Scientist: The target is a gamma-glutamylcyclotransferase AIG2-like domain-containing protein from Bacillales: MAERRYRVFVYGTLLTGEDNHPIAAPYVRDVRPGKVKGRLYNVGLYPALVLGEEGEVEGEWLTVTEEGLKAMDELEDYGEGRDDNEYERVWVRDVCQPLEGYVYVYRPEKAVGLPLIPSGSWRHRKENM

The starting design is a 90-residue minibinder: MYEYYAAMRELLFYHRERYRAGIRRTQRLLAEVDAALARLPPGSEAGRENRFRRFILQQQLLKYQSQFQSTEEIIRRVERRMEELRRQNQ

A model of the two together, with the target as the first chain:
């Protein structure tokens, strides 16, 4: 049977070259740069995305196997049907490219009081200070 | 002014408890993985899978611990500002 593949937009510690990318790397089949609509917040050692019509967030579309998706779910403490998920896994479209897939996001109430990352880029979070 | 900081403090308490729960959940999952590893043959596929899962959970725990610590620091700053405002209004 053909290997199932999923696209996941990543924007923080799972980006290529970032500390947690090795968790996804064994399962990654393709990587493409991308952007989604929303705002990026600084949660400390990692960011959180809140989707919306305002702002843009830079990241990468990772095409991964089902095992890769499960590993990312574990990292993000996401379980389908749980009422205590820290991140939700939802569907999103790229701003310009014909790419769509999953992304891990905060519900807006979880971002209250967190510093905005104005650039929308985790990699360049300090360049716009 | 005072009431804005008091409302912020209450929201931060909610966030802090959420992060504390995440720490506890992740610690329980790590204990389960460690128990499973103790029962698995060295070099087995299940052993390798559980060691990889342990690494993932260790990163998850670090994330919750970092946010818990950051929230505590923010709460302390908010409480100092509330005390300053209380003194100004006496």

Where does it sit?

Colleague: Binder helix 2 lies across the target's I23, Y27, L45 and Y46 and an acidic stretch, E74 to D77. Helix 1 reaches the target's E86, K110 and V112. Every structure and change in binding here is computed, not measured.

Scientist: How does Q59E/Y64S in the binder alter recognition?

Colleague: Predicted recognition worsens sharply, and no reliable pose remains. Q59 rests on the target's I23, and Y64 hydrogen-bonds to its D77. Adding negative charge near an acidic surface may hurt, but the two mutations can't be separated.

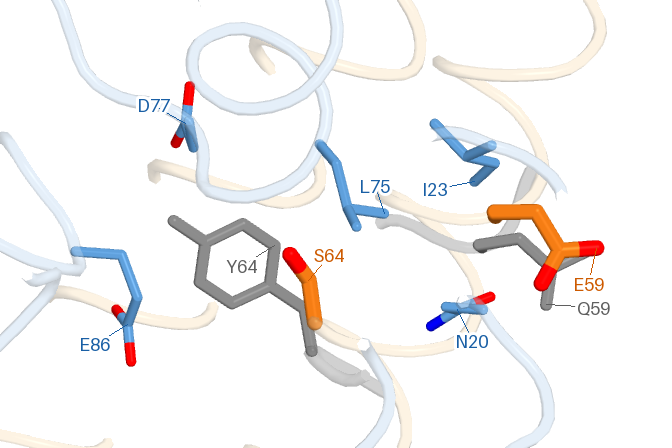
Q59E/Y64S near target I23, D77 and E86, with old side chains gray, new ones orange and target residues blue. Throughout, dashed lines are the polar contacts of just the one model drawn; the description keeps to bonds found in a majority of the models.

Scientist: If we make L11N/R18M, do we lose affinity?

Colleague: Yes, predicted affinity falls steeply, with no dependable placement. In the parent sequence, our best so far, L11 touches target V112 and R18 pairs with target E86. Asparagine is less hydrophobic and methionine uncharged, so either could matter.

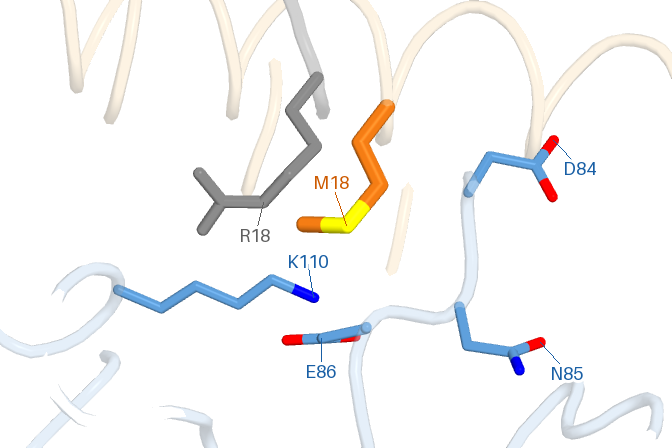
R18M near target E86 and K110.

Scientist: Would R18K/K63F bind better or worse than the parent sequence?

Colleague: Far worse, by prediction, and its position is uncertain. Lysine keeps the charge at 18, whereas phenylalanine replaces K63's salt bridge to target E76 with a bulky ring that may fit poorly.

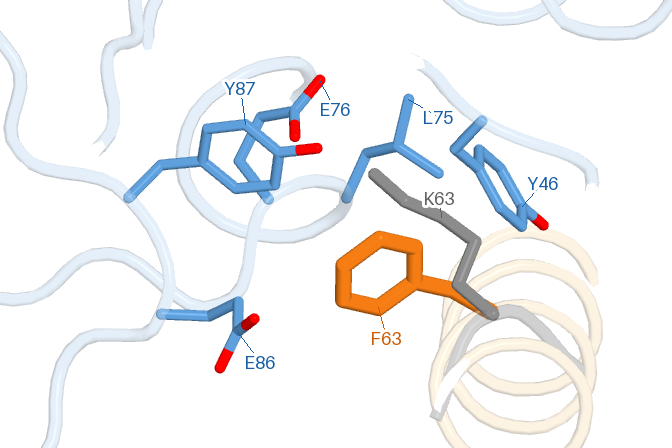
K63F near target Y46 and E76.

Scientist: In deciding what to keep, should we expect Y19H/A21E to bind worse?

Colleague: No, it should bind far better, and it becomes the parent sequence. Y19 only grazes target E86 and Y106, while the smaller H19 hydrogen-bonds to E86. Position 21 makes no lasting contact either way. The pose shifts: binder R18 leaves E86 and K110, M8 meets target V112, and Q59 and S66 gain hydrogen bonds. Histidine plausibly drives this, though it isn't tested alone.

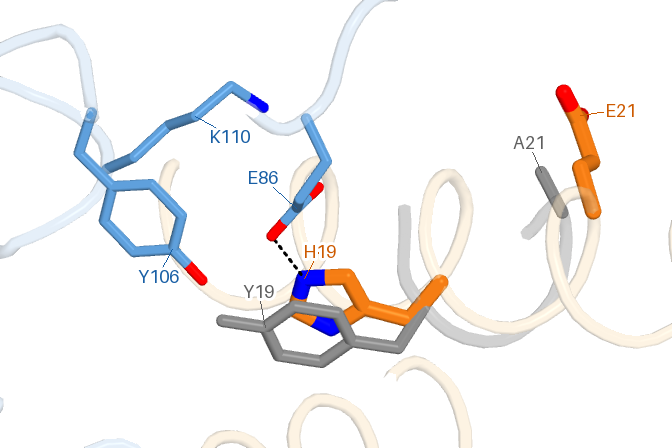
Y19H/A21E with target E86, Y106 and K110.

Scientist: What does L11R/R53P do to recognition?

Colleague: It worsens greatly in the prediction, leaving no credible pose. Proline removes R53's salt bridge to target E74 and probably distorts helix 2, while arginine puts a charge where leucine meets the target's hydrophobic V112.

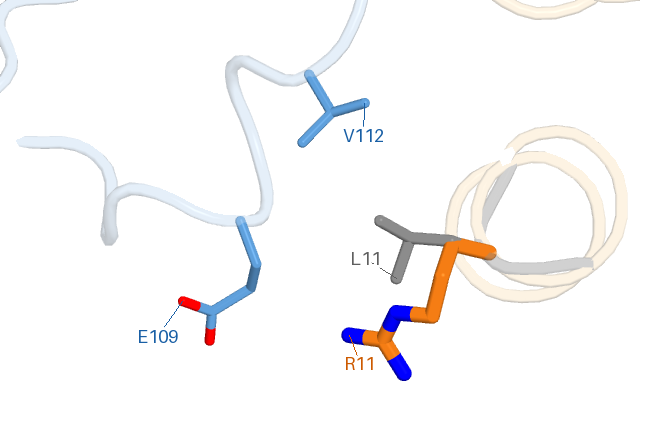
L11R near target E109 and V112, with the variant overlaid on the earlier design's pose.

Scientist: Does H15N/Q60R cost us affinity?

Colleague: No, we gain predicted affinity, and both mutations carry forward. H15 leans on target K110, whereas N15 hydrogen-bonds to the backbone of E109. R60 keeps glutamine's hydrogen bond to the target's E74 backbone, packs against L75 and adds a salt bridge to D77. A long, positive side chain seems suited to this acidic stretch, though either mutation may contribute.

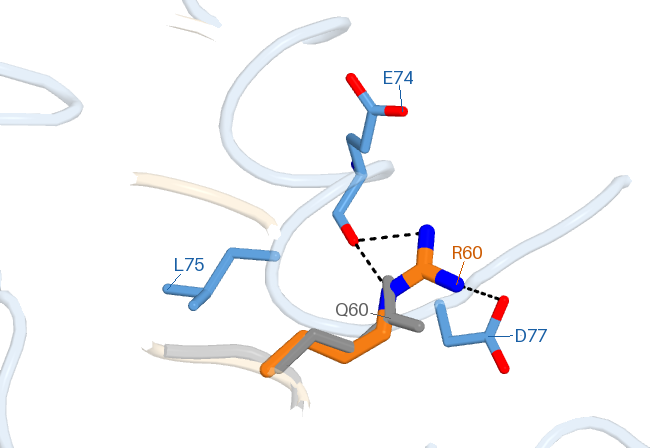
Q60R beside target E74, L75 and D77.

Scientist: Would Y64A/Q67A bind better or worse?

Colleague: Better, as modelled, so this is the new parent sequence. Y64's hydrogen bond to target D77 and Q67's to Y106 both go. A64 has no stable contact, A67 sits against target Y46, and binder R25 gains a hydrogen bond to the D84 backbone. Perhaps smaller side chains let the helices settle, since the contacts alone don't explain the gain.

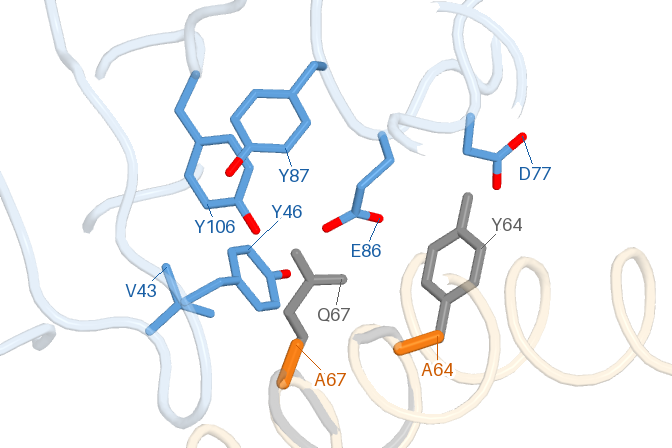
Y64A/Q67A near target Y46, D77, E86 and Y106.

Scientist: Should R18K/L62W bind worse than that parent sequence?

Colleague: No, it is expected to bind about the same, and the parent stays. Neither residue at 18 holds on to the target in this pose, and tryptophan at 62 merely brushes target L45, as leucine does.

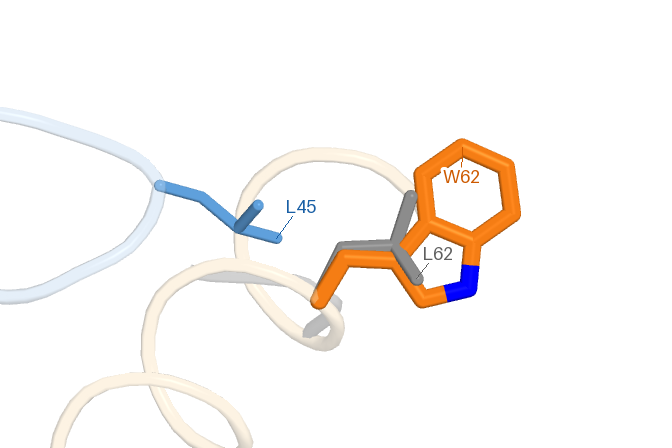
L62W beside target L45.

Scientist: How does F52Y/F55V alter recognition?

Colleague: Predicted recognition is essentially unchanged, so neither is adopted. Y52 keeps the ring against target I23 and Y27 and adds a hydrogen bond to the I23 backbone. The shorter V55 loses phenylalanine's contact with I23. These effects may cancel, or both may be small.

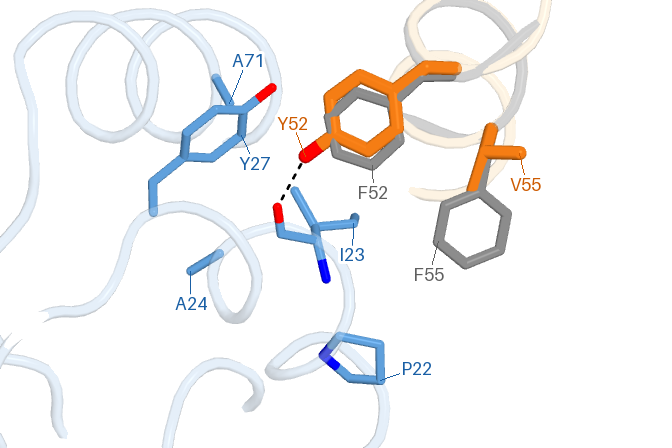
F52Y/F55V near target I23 and Y27.

Scientist: If we make R18S/H19F, do we lose affinity?

Colleague: No, computed affinity holds, and so does the parent sequence. F19 trades histidine's hydrogen bond to target E86 for packing on E86 and K110, while S18, unlike the arginine, hydrogen-bonds to K110. So the histidine's bond appears replaceable, at least in this pairing.

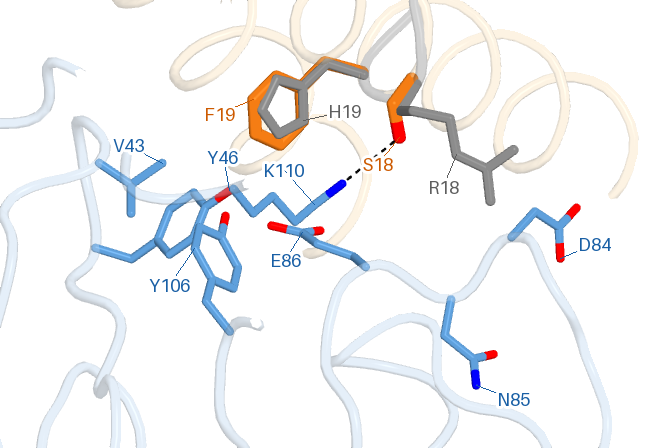
R18S/H19F near target E86 and K110.

Scientist: Would L57N/S66Q bind better or worse?

Colleague: Neither; the prediction is about level, and we keep the parent. N57 stays against target E74 and adds a hydrogen bond that leucine can't make. Q66 loses serine's bond to the target's L45 backbone but packs on G44 and L45, possibly an even exchange.

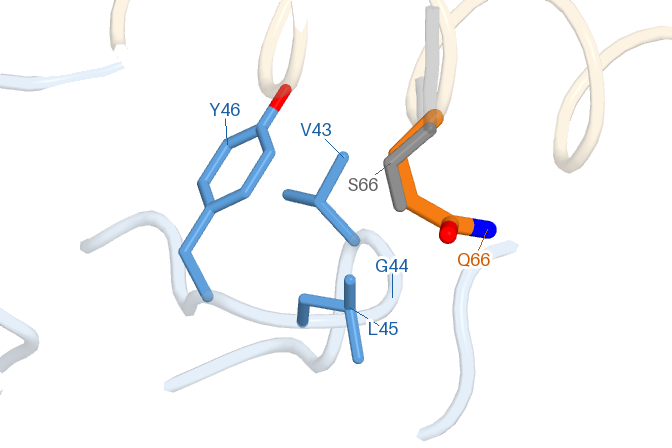
S66Q beside target G44 and L45.

Scientist: As a candidate to keep, should N15A/R60N bind worse?

Colleague: Yes, it is predicted to be far worse. A15 gives up asparagine's contacts with target E109 and K110. N60 still hydrogen-bonds to the target backbone, at E74 and L75, but the short, neutral side chain loses the D77 salt bridge. Either loss could be responsible.

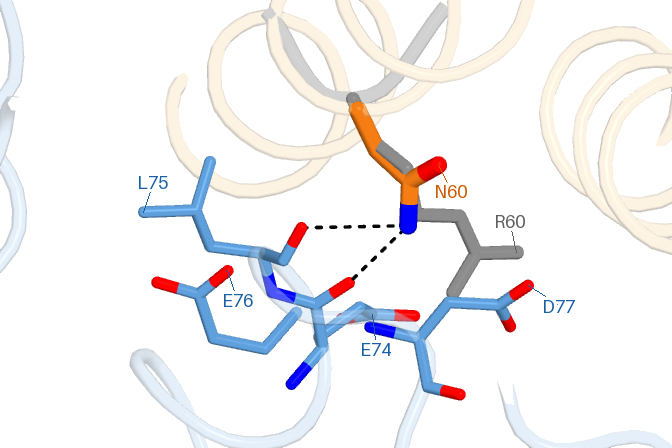
R60N near target E74, L75 and D77.

Scientist: How does R60Y/K63R affect recognition?

Colleague: Modelled recognition deteriorates badly, and no pose can be trusted. Tyrosine can't reproduce R60's salt bridge to target D77. Arginine preserves the charge with which K63 pairs to target E76, though its larger head might not fit.

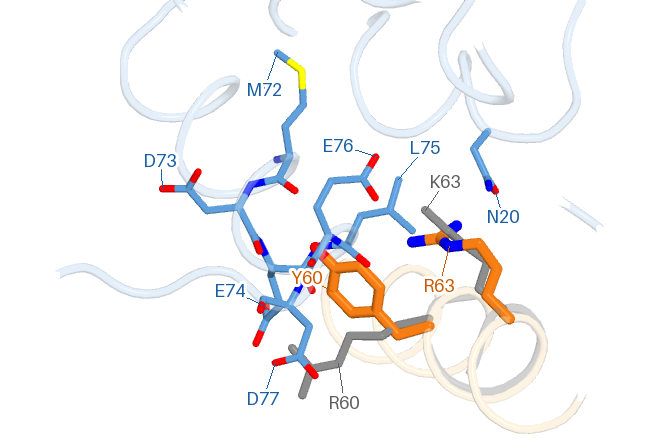
R60Y/K63R near target E74 to D77, with the variant overlaid on the earlier design's pose.

Scientist: Do we lose affinity with R18K/K63M?

Colleague: No, predicted affinity is kept, and the parent is unchanged. Position 18 stays out of contact. M63 gives up the E76 salt bridge but packs on target Y46 and L75. A slender, flexible chain may matter more here than charge, which would fit the drop with phenylalanine, although that came in an earlier design.

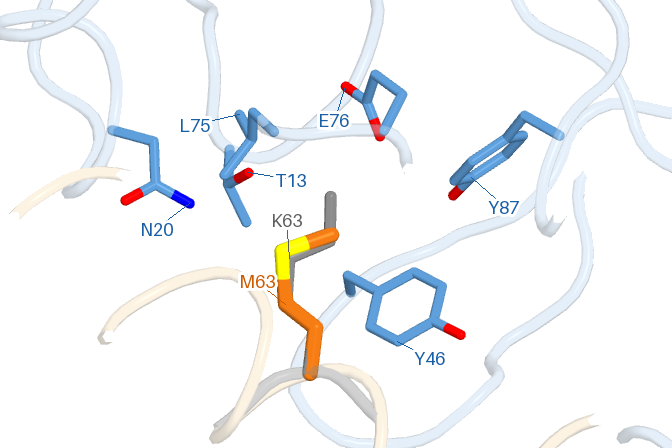
K63M near target Y46, L75 and E76.

Scientist: Would L11Y/R53K bind better or worse?

Colleague: About the same by prediction, so the parent remains. Y11 packs on target E109 and V112, where leucine now hardly reaches. K53 loses arginine's salt bridge to target E74, but binder R60 picks one up, which may compensate.

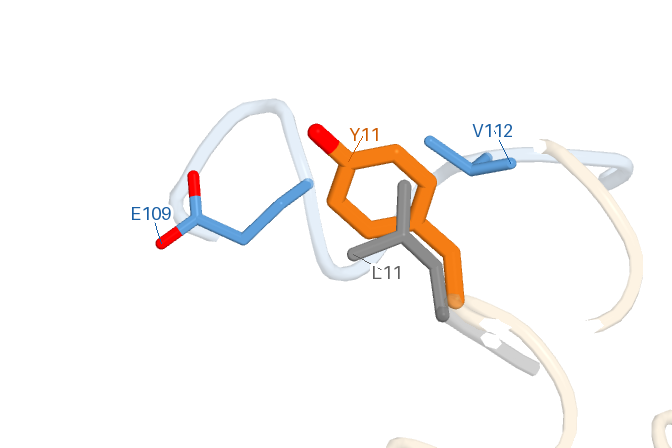
L11Y beside target E109 and V112.

Scientist: Should we expect L57M/R60Y to bind worse than the parent sequence?

Colleague: Yes, far worse in the prediction. M57 loses leucine's contact with target E74. Y60 hydrogen-bonds to D77, but the salt bridge and the bond to the E74 backbone disappear. Every round that replaces R60 fares poorly, which suggests it matters, although each includes another mutation.

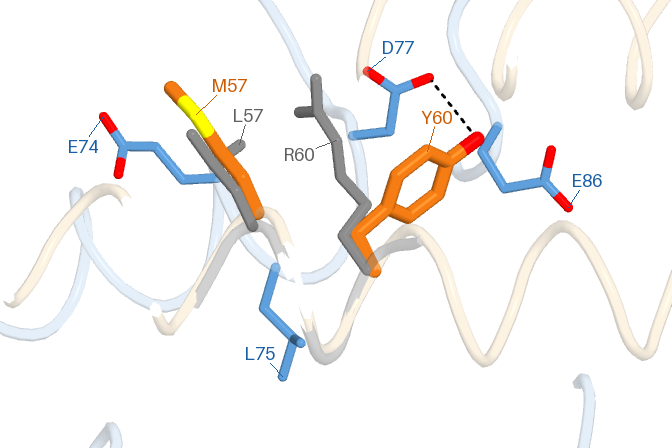
L57M/R60Y near target E74, L75, D77 and E86.

Scientist: Which design comes out best overall?

Colleague: The one carrying H15N/Y19H/A21E/Q60R/Y64A/Q67A, predicted to bind far better than the start, with a confidently modelled interface: MYEYYAAMRELLFYNRERHREGIRRTQRLLAEVDAALARLPPGSEAGRENRFRRFILQQRLLKAQSAFQSTEEIIRRVERRMEELRRQNQ

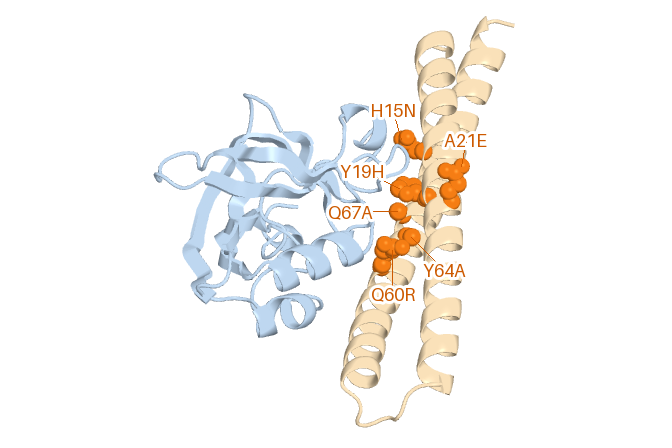
The final complex, with the target pale blue, the binder pale orange and side chains that differ from the start as orange spheres.

Scientist: So what does this target want from a binder?

Colleague: The predictions favor positive side chains facing its acidic surface, above all binder R60 at target D77, with R25 at D77 and D84, and R53 at E74. They favor hydrophobic packing around target I23, with an aromatic ring at binder 52 and I56 reaching across to A71 and L75. Binder 63 suits a flexible lysine or methionine against target Y46, and alanines do well together at 64 and 67.

On helix 1, they favor M8 and L12 against target V112, asparagine at 15 for the E109 backbone, and histidine at 19 for E86, or phenylalanine alongside S18. Positions 18 and 62 appear tolerant in the final pose.

They argue against proline within helix 2, asparagine or tyrosine at 60, a bulky ring at 63 and, more tentatively, negative charge at 59. Since mutations come in pairs throughout, these single-position preferences remain inferences.